# Substitutions in an antibody Fv against UPF0235 protein EPO02_10025

The target was the bacterial UPF0235 protein EPO02_10025: MAGKAAARPQATLSVRVQPRASRNEVAGLVGDQLKIKLTAPPVEGEANDACLKFLADLLDLAPSRLEILRGEHSRTKLIRITGLTQAEVTALLAKNV

The starting Fv was: VH: QVQLVQSGAEVKKPGSSVKVSCKASGGLSNIRILSWVRQAPGQGLEWMGWIKPSINFKNYAQKFQGRVIITADESSNTAYMELNSLKSEDTAVYYCAKLDFTPLDDDDDDNYRALSIWGQGTMVTVSS VL: DIVLTQTPLSLPVSLGDQASISCRSSQSLLDSDGDTYLHWYLQKPGQSPKLLIYKVSNRFSGVPDRFSGSGSGTDFTLKISRVEAEDLGVYFCSQTDSNLRTTFGAGTKLELK

The predicted pose of the binder on its target:
């Protein structure tokens, strides 16, 4: 019997970032990849911080629940999300994009 | 303390559009979710949609999808609701309201998810 | 598609009466976080709605203790222990779902006999 305390739900999200936009906004969803526009310049740390803050606001999670797993130097980033299931993330995005 | 102050009453003809403003006196950055609700004369409350101003992210009620546009301008601390292709049944008082919400973390007990602060309302009359 | 059904739609009272208003949901309002986001608003004539009770039973700031809320799952009740003239108006229940969408009951008009 594997009766342990359950870990918090986790999901991943592929994100494509357009930096130096006129405003922060969702730009679309192509397959399972979320496109976002950010006002932040394409300076690595600033773009990454803005991306995580944007996603935290989108998903209603504290920023500490989000981390970049892959693509720190790329406009395409893979994000780990703690506190939501994959199904919840998919449904949220599908309804509003 | 945040206050929501709306634009004045409007009289419109059928087929036209209306854009109601809602200014947050304590700053729009203090509002995570701003909702729009309307009330036809003698009728109940009808939720129209919300916006997350910081990310320009919107969610509309199905009934208004395609006719309503909710926007926010953080530089002026003002949100807007535009309703297009007006009909006489769109005659109503239009309210903006702050949804009291904090992002989830494991210890947050203060998340109301309630409309705690309402604007004074904007009467929009659509008459031929 | 959560539907809230309020009964009665009109509630005639005398001042000093106890009043009771029911709100029934088409499905359980127990959220996955363990809370229930069922709220009550009062709209007095000519005014904006005002939050009265949040999360079933919590009185919002400035709300007199003669107002109490109760219920769980699908069945909820607002009670006024002794109706005063300032309590007259329309009472709405509402729910806020996990996508932060709001729905309202049709309202209950509390009015003098």
């Amino acid at each position: 019997m594997a009766g342990k305390a359950a870990a918090r739900p986790q999901a991943t999200l592929s994100v494509r970032v357009q930096p130096r936009a006129s405003r922060n906004e969702v730009a679309g969803l192509v397959g399972d990849q979320l496109k976002i526009k950010l006002t932040a310049p394409p300076v690595e740390g600033e773009a990454n911080d803005a991306c995580l803050k944007f996603l935290a606001d989108l998903l209603d999670l504290a920023p500490s629940r989000l981390e970049i797993l892959r693509g720190e130097h790329s406009r395409t980033k893979l994000i780990r999300i703690t506190g939501l299931t994959q199904a919840e993330v998919t449904a949220l995005l599908a309804k509003n994009v | 303390q945040v206050q929501l102050v709306q634009s004045g009453a409007e009289v419109k003809k059928p087929g036209s559009s209306v854009k109601v403003s809602c200014k947050a006196s304590g700053g729009l950055s203090n509002i995570r979710i701003l909702s729009w609700v309307r009330q036809a004369p003698g009728q109940g409350l009808e939720w129209m949609g919300w916006i997350k101003p910081s990310i320009n992210f919107k969610n509309y009620a199905q009934k208004f999808q395609g006719r309503v546009i909710i926007t926010a301008d953080e530089s002026s601390n003002t949100a807007y609701m535009e309703l297009n292709s007006l009909k006489s049944e769109d005659t109503a008082v239009y309210y903006c309201a702050k949804l009291d919400f904090t992002p989830l973390d494991d210890d947050d007990d203060d998340n109301y998810r309630a409309l705690s602060i309402w604007g004074q309302g904007t009467m929009v009359t659509v008459s031929s | 598609d959560i539907v809230l059904t309020q009964t009665p739609l009109s509630l005639p009272v005398s001042l000093g009466d106890q009043a009771s208003i029911s709100c029934r949901s088409s499905q359980s309002l127990l959220d996955s976080d363990g809370d229930t986001y069922l709220h009550w608003y009062l709209q007095k004539p000519g005014q904006s709605p005002k939050l009265l009770i949040y999360k079933v039973s919590n009185r919002f700031s400035g709300v007199p203790d003669r107002f109490s809320g109760s219920g769980s799952g699908t069945d909820f009740t607002l009670k006024i222990s002794r109706v005063e003239a300032e309590d007259l108006g329309v009472y709405f229940c509402s729910q806020t779902d996990s996508n932060l969408r709001t729905t309202f009951g049709a309202g209950t008009k509390l009015e003098l006999k």

The site centred on the target's helical F54, D57 and L58 and the following loop at D60 and L61, flanked by E25, V26, R65 and N96. Numbering is sequential along each chain. All structures and binding changes here were computed, not measured. Each design was built on, and compared with, the best design so far.

## Heavy-chain K52R, N56Y, K58R and light-chain N99D

In CDR-H2, K52 bonded to the target's D60 and the backbone of D57 and L58, N56 hydrogen-bonded to target E25, and K58 had no steady partner. N99, in CDR-L3, grazed target L92 and K95. With these substitutions, predicted affinity fell. No reliable pose emerged, though bulkier arginine may have fitted lysine's bonding network poorly.

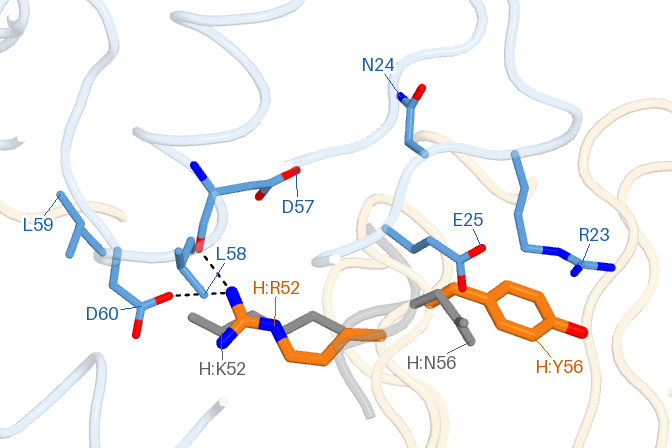
Heavy-chain K52R and N56Y near target E25, D57 and D60, with old side chains gray, new ones orange and target residues blue. Throughout, dashed lines are the polar contacts of just the one model drawn; the description keeps to bonds found in a majority of the models.

## Heavy-chain S54R, F57T, N59Q and L104Y

S54 hydrogen-bonded to target D57, F57 packed against target V26, L58 and N96, and N59 made no steady contact. L104, in CDR-H3, shared a backbone bond with target D60. The modelled hold loosened. Placement was uncertain, but threonine plausibly covered less of the target than phenylalanine.

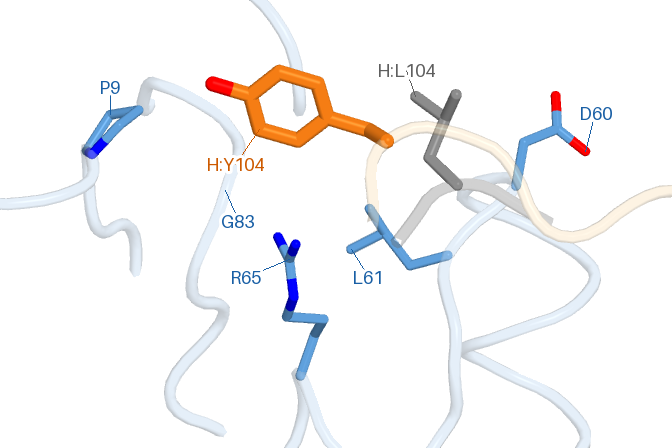
Heavy-chain L104Y near target D60, L61 and R65.

## Heavy-chain I55R, N59Q, L104H and D106E

I55 lay against target F54, D57 and L58, and D106 formed salt bridges with target R8 and R65. N59 and L104 started as above. The substitutions reduced predicted affinity and left the pose unresolved. Arginine's charge probably suited the largely hydrophobic patch poorly.

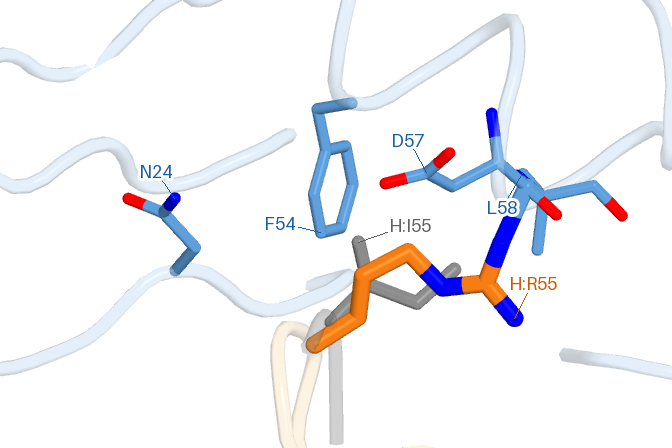
Heavy-chain I55R near target F54, D57 and L58.

## Heavy-chain D105N

D105, in CDR-H3, only brushed target A62 and R65. The variant was expected to bind about as tightly. Asparagine brushed the same residues, suggesting the charge mattered little here, and the substitution was not kept.

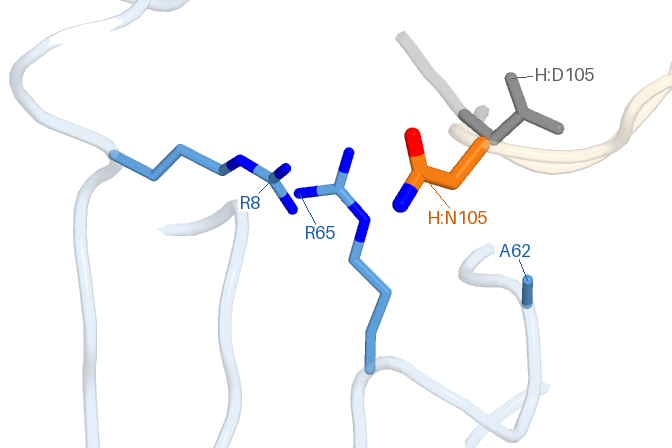
Heavy-chain D105N near target A62 and R65.

## Heavy-chain S54V

Serine's hydrogen bond to target D57 was this position's contact. With valine, predicted affinity dropped, and no dependable pose remained. Valine probably gave up the hydroxyl without supplying a useful replacement contact.

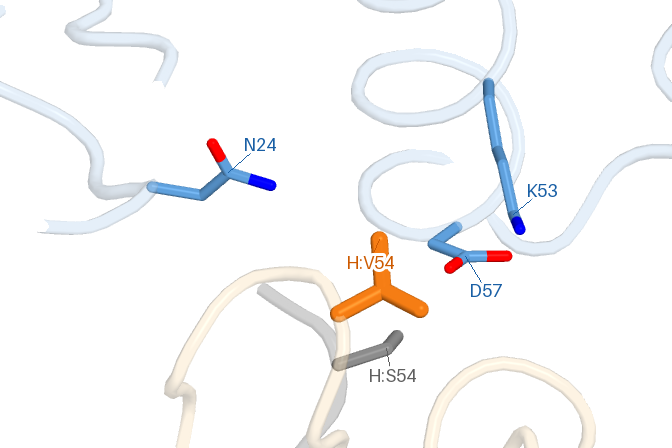
Heavy-chain S54V near target N24, K53 and D57.

## Heavy-chain F57S

F57 covered target V26, L58 and N96. With serine present, the computed hold weakened. The complex was poorly defined, but serine was likely too short to reach that surface.

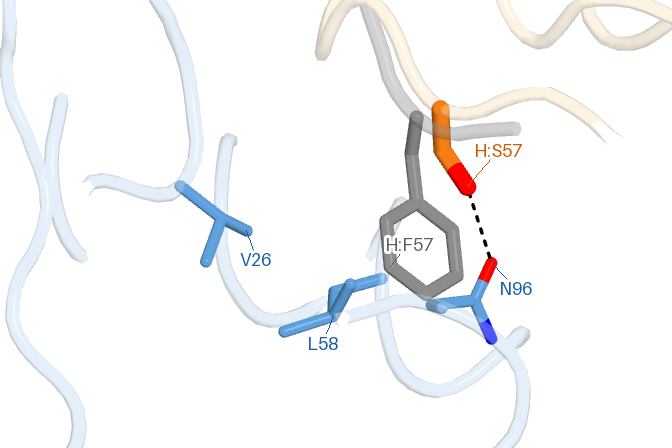
Heavy-chain F57S near target V26, L58 and N96.

## Heavy-chain S54M, N59E, P103M and D106N

S54 bonded to target D57, N59 had no steady partner, P103 rested on target L61, and D106 paired with target R8 and R65. The set lowered predicted affinity. Without a trustworthy pose, the loss could not be assigned to any one substitution.

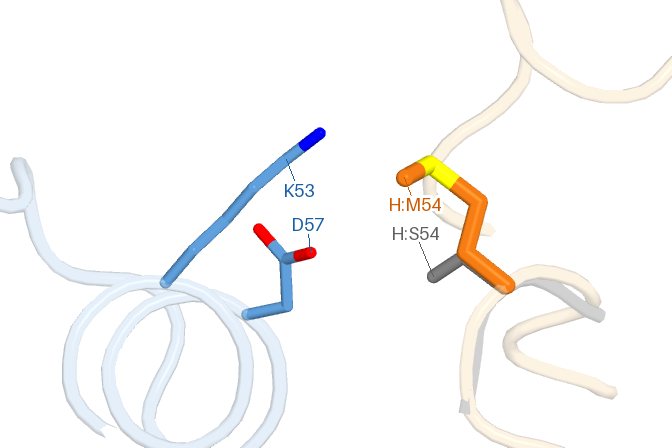
Heavy-chain S54M near target K53 and D57.

## Heavy-chain K52D, I55P, N56F and F57I

These CDR-H2 positions spanned the site, with K52 at target D60, I55 and F57 at target L58, and N56 at target E25. The variant was expected to bind more weakly and had no settled pose. Aspartate facing target D60 may have turned attraction into repulsion.

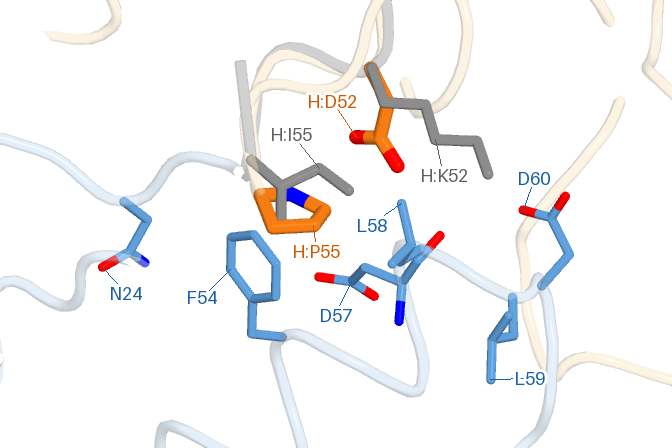
Heavy-chain I55P and K52D, overlaid on the earlier pose, near target F54, L58 and D60.

## Heavy-chain S54Y

This substitution again replaced the serine bonded to target D57. With tyrosine, predicted affinity rose greatly, making this the best design so far.

Y54 packed against target K53, and its backbone hydrogen-bonded to target N24. Heavy-chain K52 and P103 gained packing on target D57 and D60, respectively. Heavy-chain N56, L104 and D106 lost their bonds to target E25, D60 and R8, respectively. The broad ring lying against lysine's aliphatic stem probably outweighed those losses, offering something valine could not.

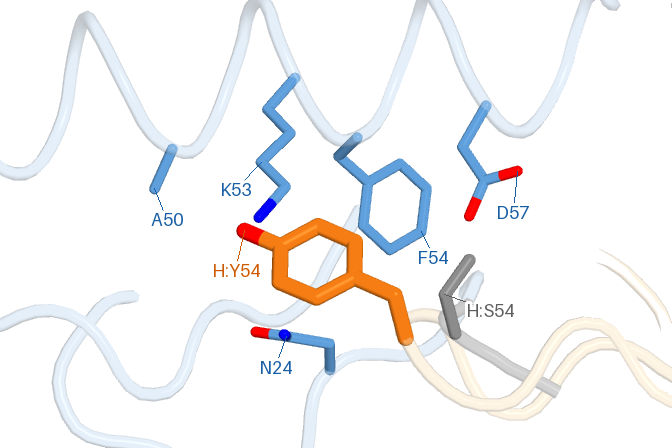
Heavy-chain S54Y near target N24, K53 and D57.

## Heavy-chain R32Y, Y54H, N56H and P103M

R32, in CDR-H1, formed a salt bridge with target D57. Y54 lay on target K53, N56 now bonded to target N24's backbone, and P103 touched target D60 and L61. The modelled hold loosened sharply, with no credible pose. Losing the salt bridge and shrinking the ring could both have contributed.

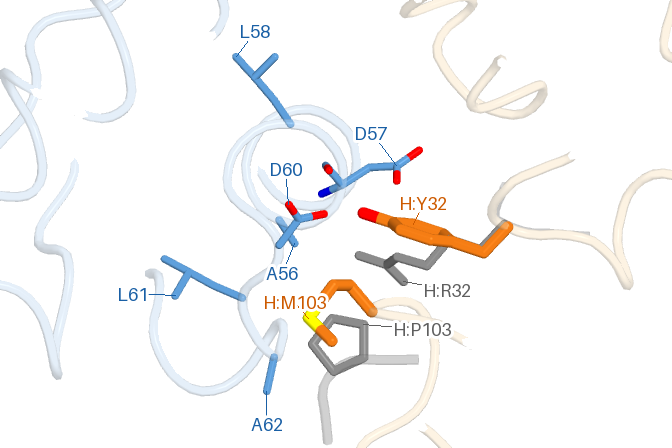
Heavy-chain P103M and R32Y, overlaid on the earlier pose, near target D57, D60 and L61.

## Heavy-chain K52H, N56W, F57N and L104V

K52 engaged target D57, L58 and D60, N56 bonded to target N24, F57 covered target L58 and N96, and L104 grazed target A62. The substitutions greatly reduced predicted affinity. The pose was unreliable, but short, mostly neutral histidine was probably a poor stand-in for lysine.

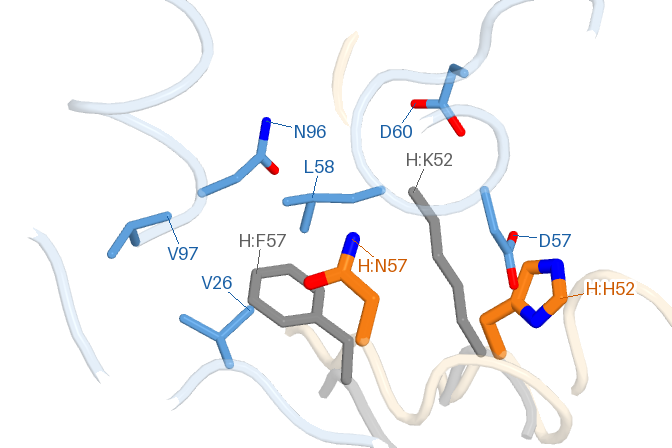
Heavy-chain K52H and F57N, overlaid on the earlier pose, near target L58, D60 and N96.

## Heavy-chain I55R, F101W and light-chain N99A

I55 packed against target F54, D57 and L58, F101 in CDR-H3 against target D60, and N99 now hydrogen-bonded to target K95. Much weaker binding was expected, and no clear pose formed. Arginine may have crowded the helix, while alanine could not keep the side-chain bond.

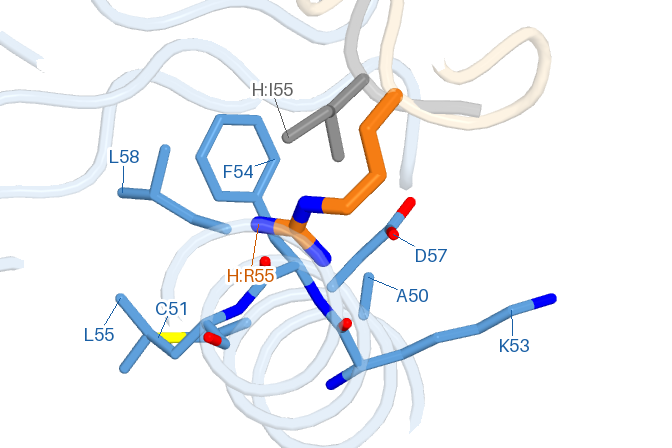
Heavy-chain I55R, overlaid on the earlier pose, near target F54, D57 and L58.

## Heavy-chain N56G, F57W and D105P

N56 bonded to target N24, F57 covered target L58 and N96, and D105 now bonded to target S64 and R65. With these substitutions, predicted affinity fell steeply. G56 had no steady contact, W57 covered the same residues, and P105 merely packed on target R65. Heavy-chain Y54 gained contact with target F54, apparently too little to offset the lost polar bonds.

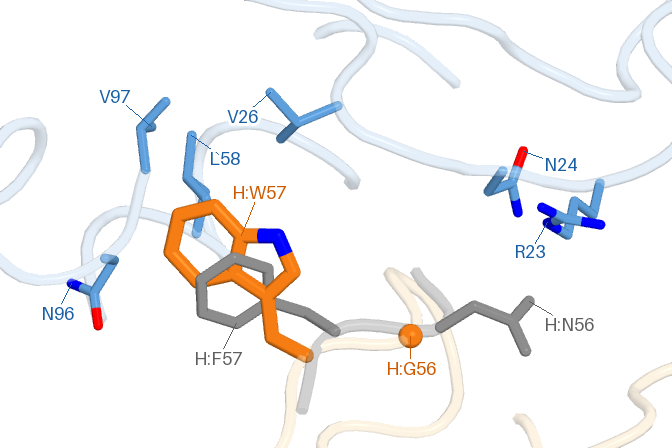
Heavy-chain F57W and N56G near target N24, L58 and N96.

## Heavy-chain P53I, P103F and light-chain L100K

P53, in CDR-H2, had no steady contact, P103 touched target D60 and L61, and L100, in CDR-L3, only skimmed target D60. The modelled hold tightened, and all three were carried forward.

I53 still had no steady partner, but F103 spread over target A56 and D60 through P63, and K100 formed a salt bridge with target D60. Heavy-chain L104 regained its backbone bond to that aspartate. Broader packing and charge pairing probably helped, though neither was tested alone.

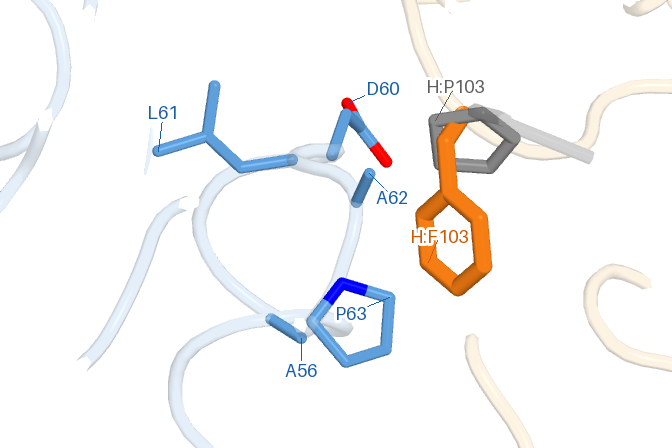
Heavy-chain P103F near target A56, D60, L61, A62 and P63.

## Heavy-chain F57K

F57 lay against target V26, L58 and N96. The substitution was roughly neutral for predicted affinity and was not kept. K57 hydrogen-bonded to target N96's backbone. Heavy-chain Y54 gained a bond to target A50, while heavy-chain K52 lost one to target L58. Unlike serine earlier, lysine was apparently long enough to trade packing for a polar contact.

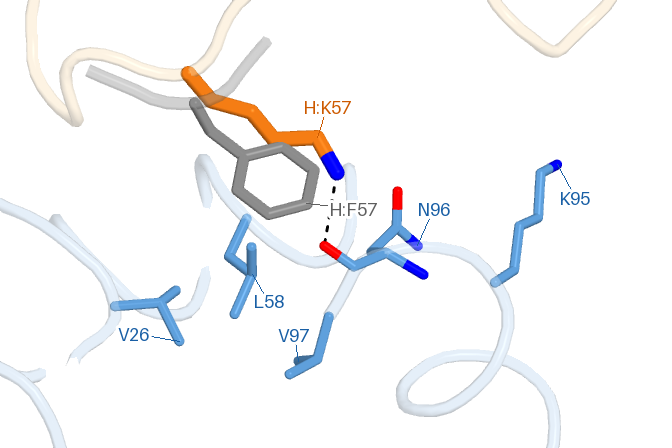
Heavy-chain F57K near target V26, L58 and N96.

## Heavy-chain I55M, N56L, F101Y and F103Y

I55 sat on target F54, D57 and L58, N56 now only grazed target R23 through E25, and F101 and F103 both touched target D60. The variant was expected to bind far more weakly. No reliable pose was available to explain why.

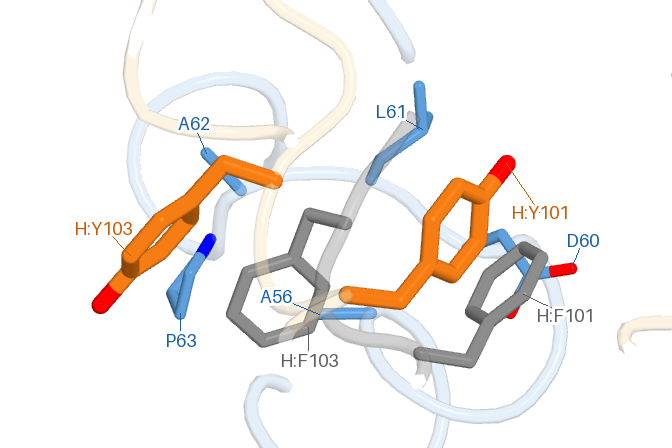
Heavy-chain F103Y and F101Y near target D60, L61 and A62.

## Heavy-chain I55A, F103Y, D105P and light-chain S98T

I55 packed against the target helix, F103 covered target A56 and D60 through P63, D105 paired with target R65, and S98, in CDR-L3, brushed target K95. With all four substitutions, predicted affinity rose, and they were kept.

A55 retained isoleucine's partners and added a backbone bond to target D57. Y103 shared a backbone bond with target D60 and packed on target D60, L61, L84 and L92. P105 had no steady contact, and T98 still only brushed target K95. Heavy-chain R32 traded its salt bridge with target D60 for bonds to the backbone of target A56 and L61.

Smaller alanine may have let the loops settle closer. F103Y and D105P had each appeared in much poorer designs, so any benefit seemed to depend on context.

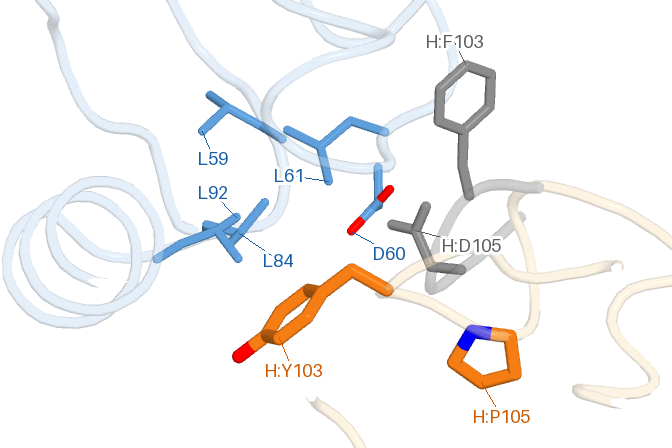
Heavy-chain F103Y and D105P, with the old binder overlaid on the new pose, near target D60, L61, L84 and L92.

## Heavy-chain K52Y, Y54F, N56Y and light-chain K100Y

K52 and K100 both formed salt bridges with target D60. Y54 packed on target K53, F54 and D57, and N56 bonded to target N24. The computed hold loosened greatly, leaving no convincing pose. Removing both lysines from the aspartate was a likely cause.

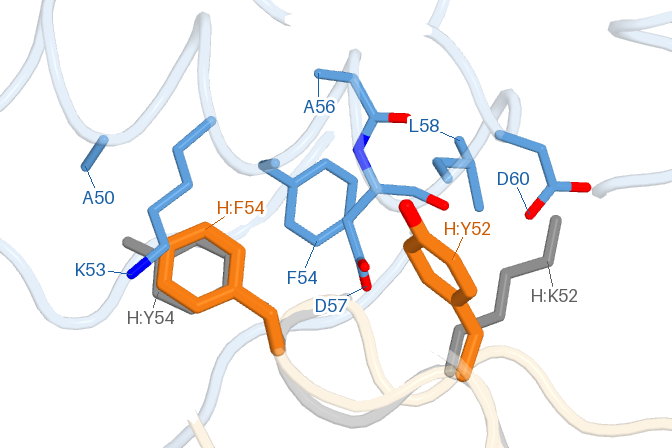
Heavy-chain K52Y and Y54F, overlaid on the earlier pose, near target K53, D57 and D60.

## The best design and what the target favored

The best design carried heavy-chain P53I, S54Y, I55A, P103Y and D105P, with light-chain S98T and L100K. Its interface was confidently modelled, and its predicted binding was far better than the start's.

Its sequence was: VH: QVQLVQSGAEVKKPGSSVKVSCKASGGLSNIRILSWVRQAPGQGLEWMGWIKIYANFKNYAQKFQGRVIITADESSNTAYMELNSLKSEDTAVYYCAKLDFTYLPDDDDDNYRALSIWGQGTMVTVSS VL: DIVLTQTPLSLPVSLGDQASISCRSSQSLLDSDGDTYLHWYLQKPGQSPKLLIYKVSNRFSGVPDRFSGSGSGTDFTLKISRVEAEDLGVYFCSQTDTNKRTTFGAGTKLELK

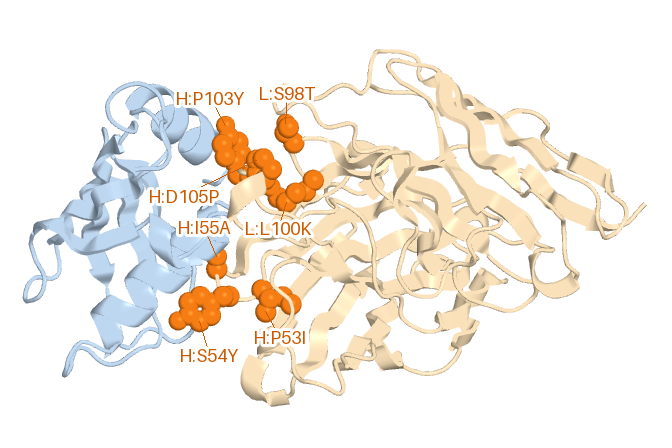
The final complex, with the target pale blue, the binder pale orange and side chains differing from the start as orange spheres.

The predictions favored positive charge around the target's acidic pair: heavy-chain R32 at D57, and heavy-chain K52 and light-chain K100 at D60. At the edges, heavy-chain D107 paired with target R65, and light-chain N99 bonded to target K95.

For packing, they favored tyrosine at heavy-chain 54 against target K53 and F54, the only gain traced to a single substitution. They also favored an aromatic ring at heavy-chain 103 over target L61, and alanine or isoleucine at heavy-chain 55 against the helix. Heavy-chain 57 needed reach toward target N96, which phenylalanine or lysine supplied.

Heavy-chain S54V and F57S were each disfavored alone. Replacing heavy-chain K52 or N56, or putting arginine at heavy-chain 55, also looked worth avoiding, although that evidence came only from combined substitutions.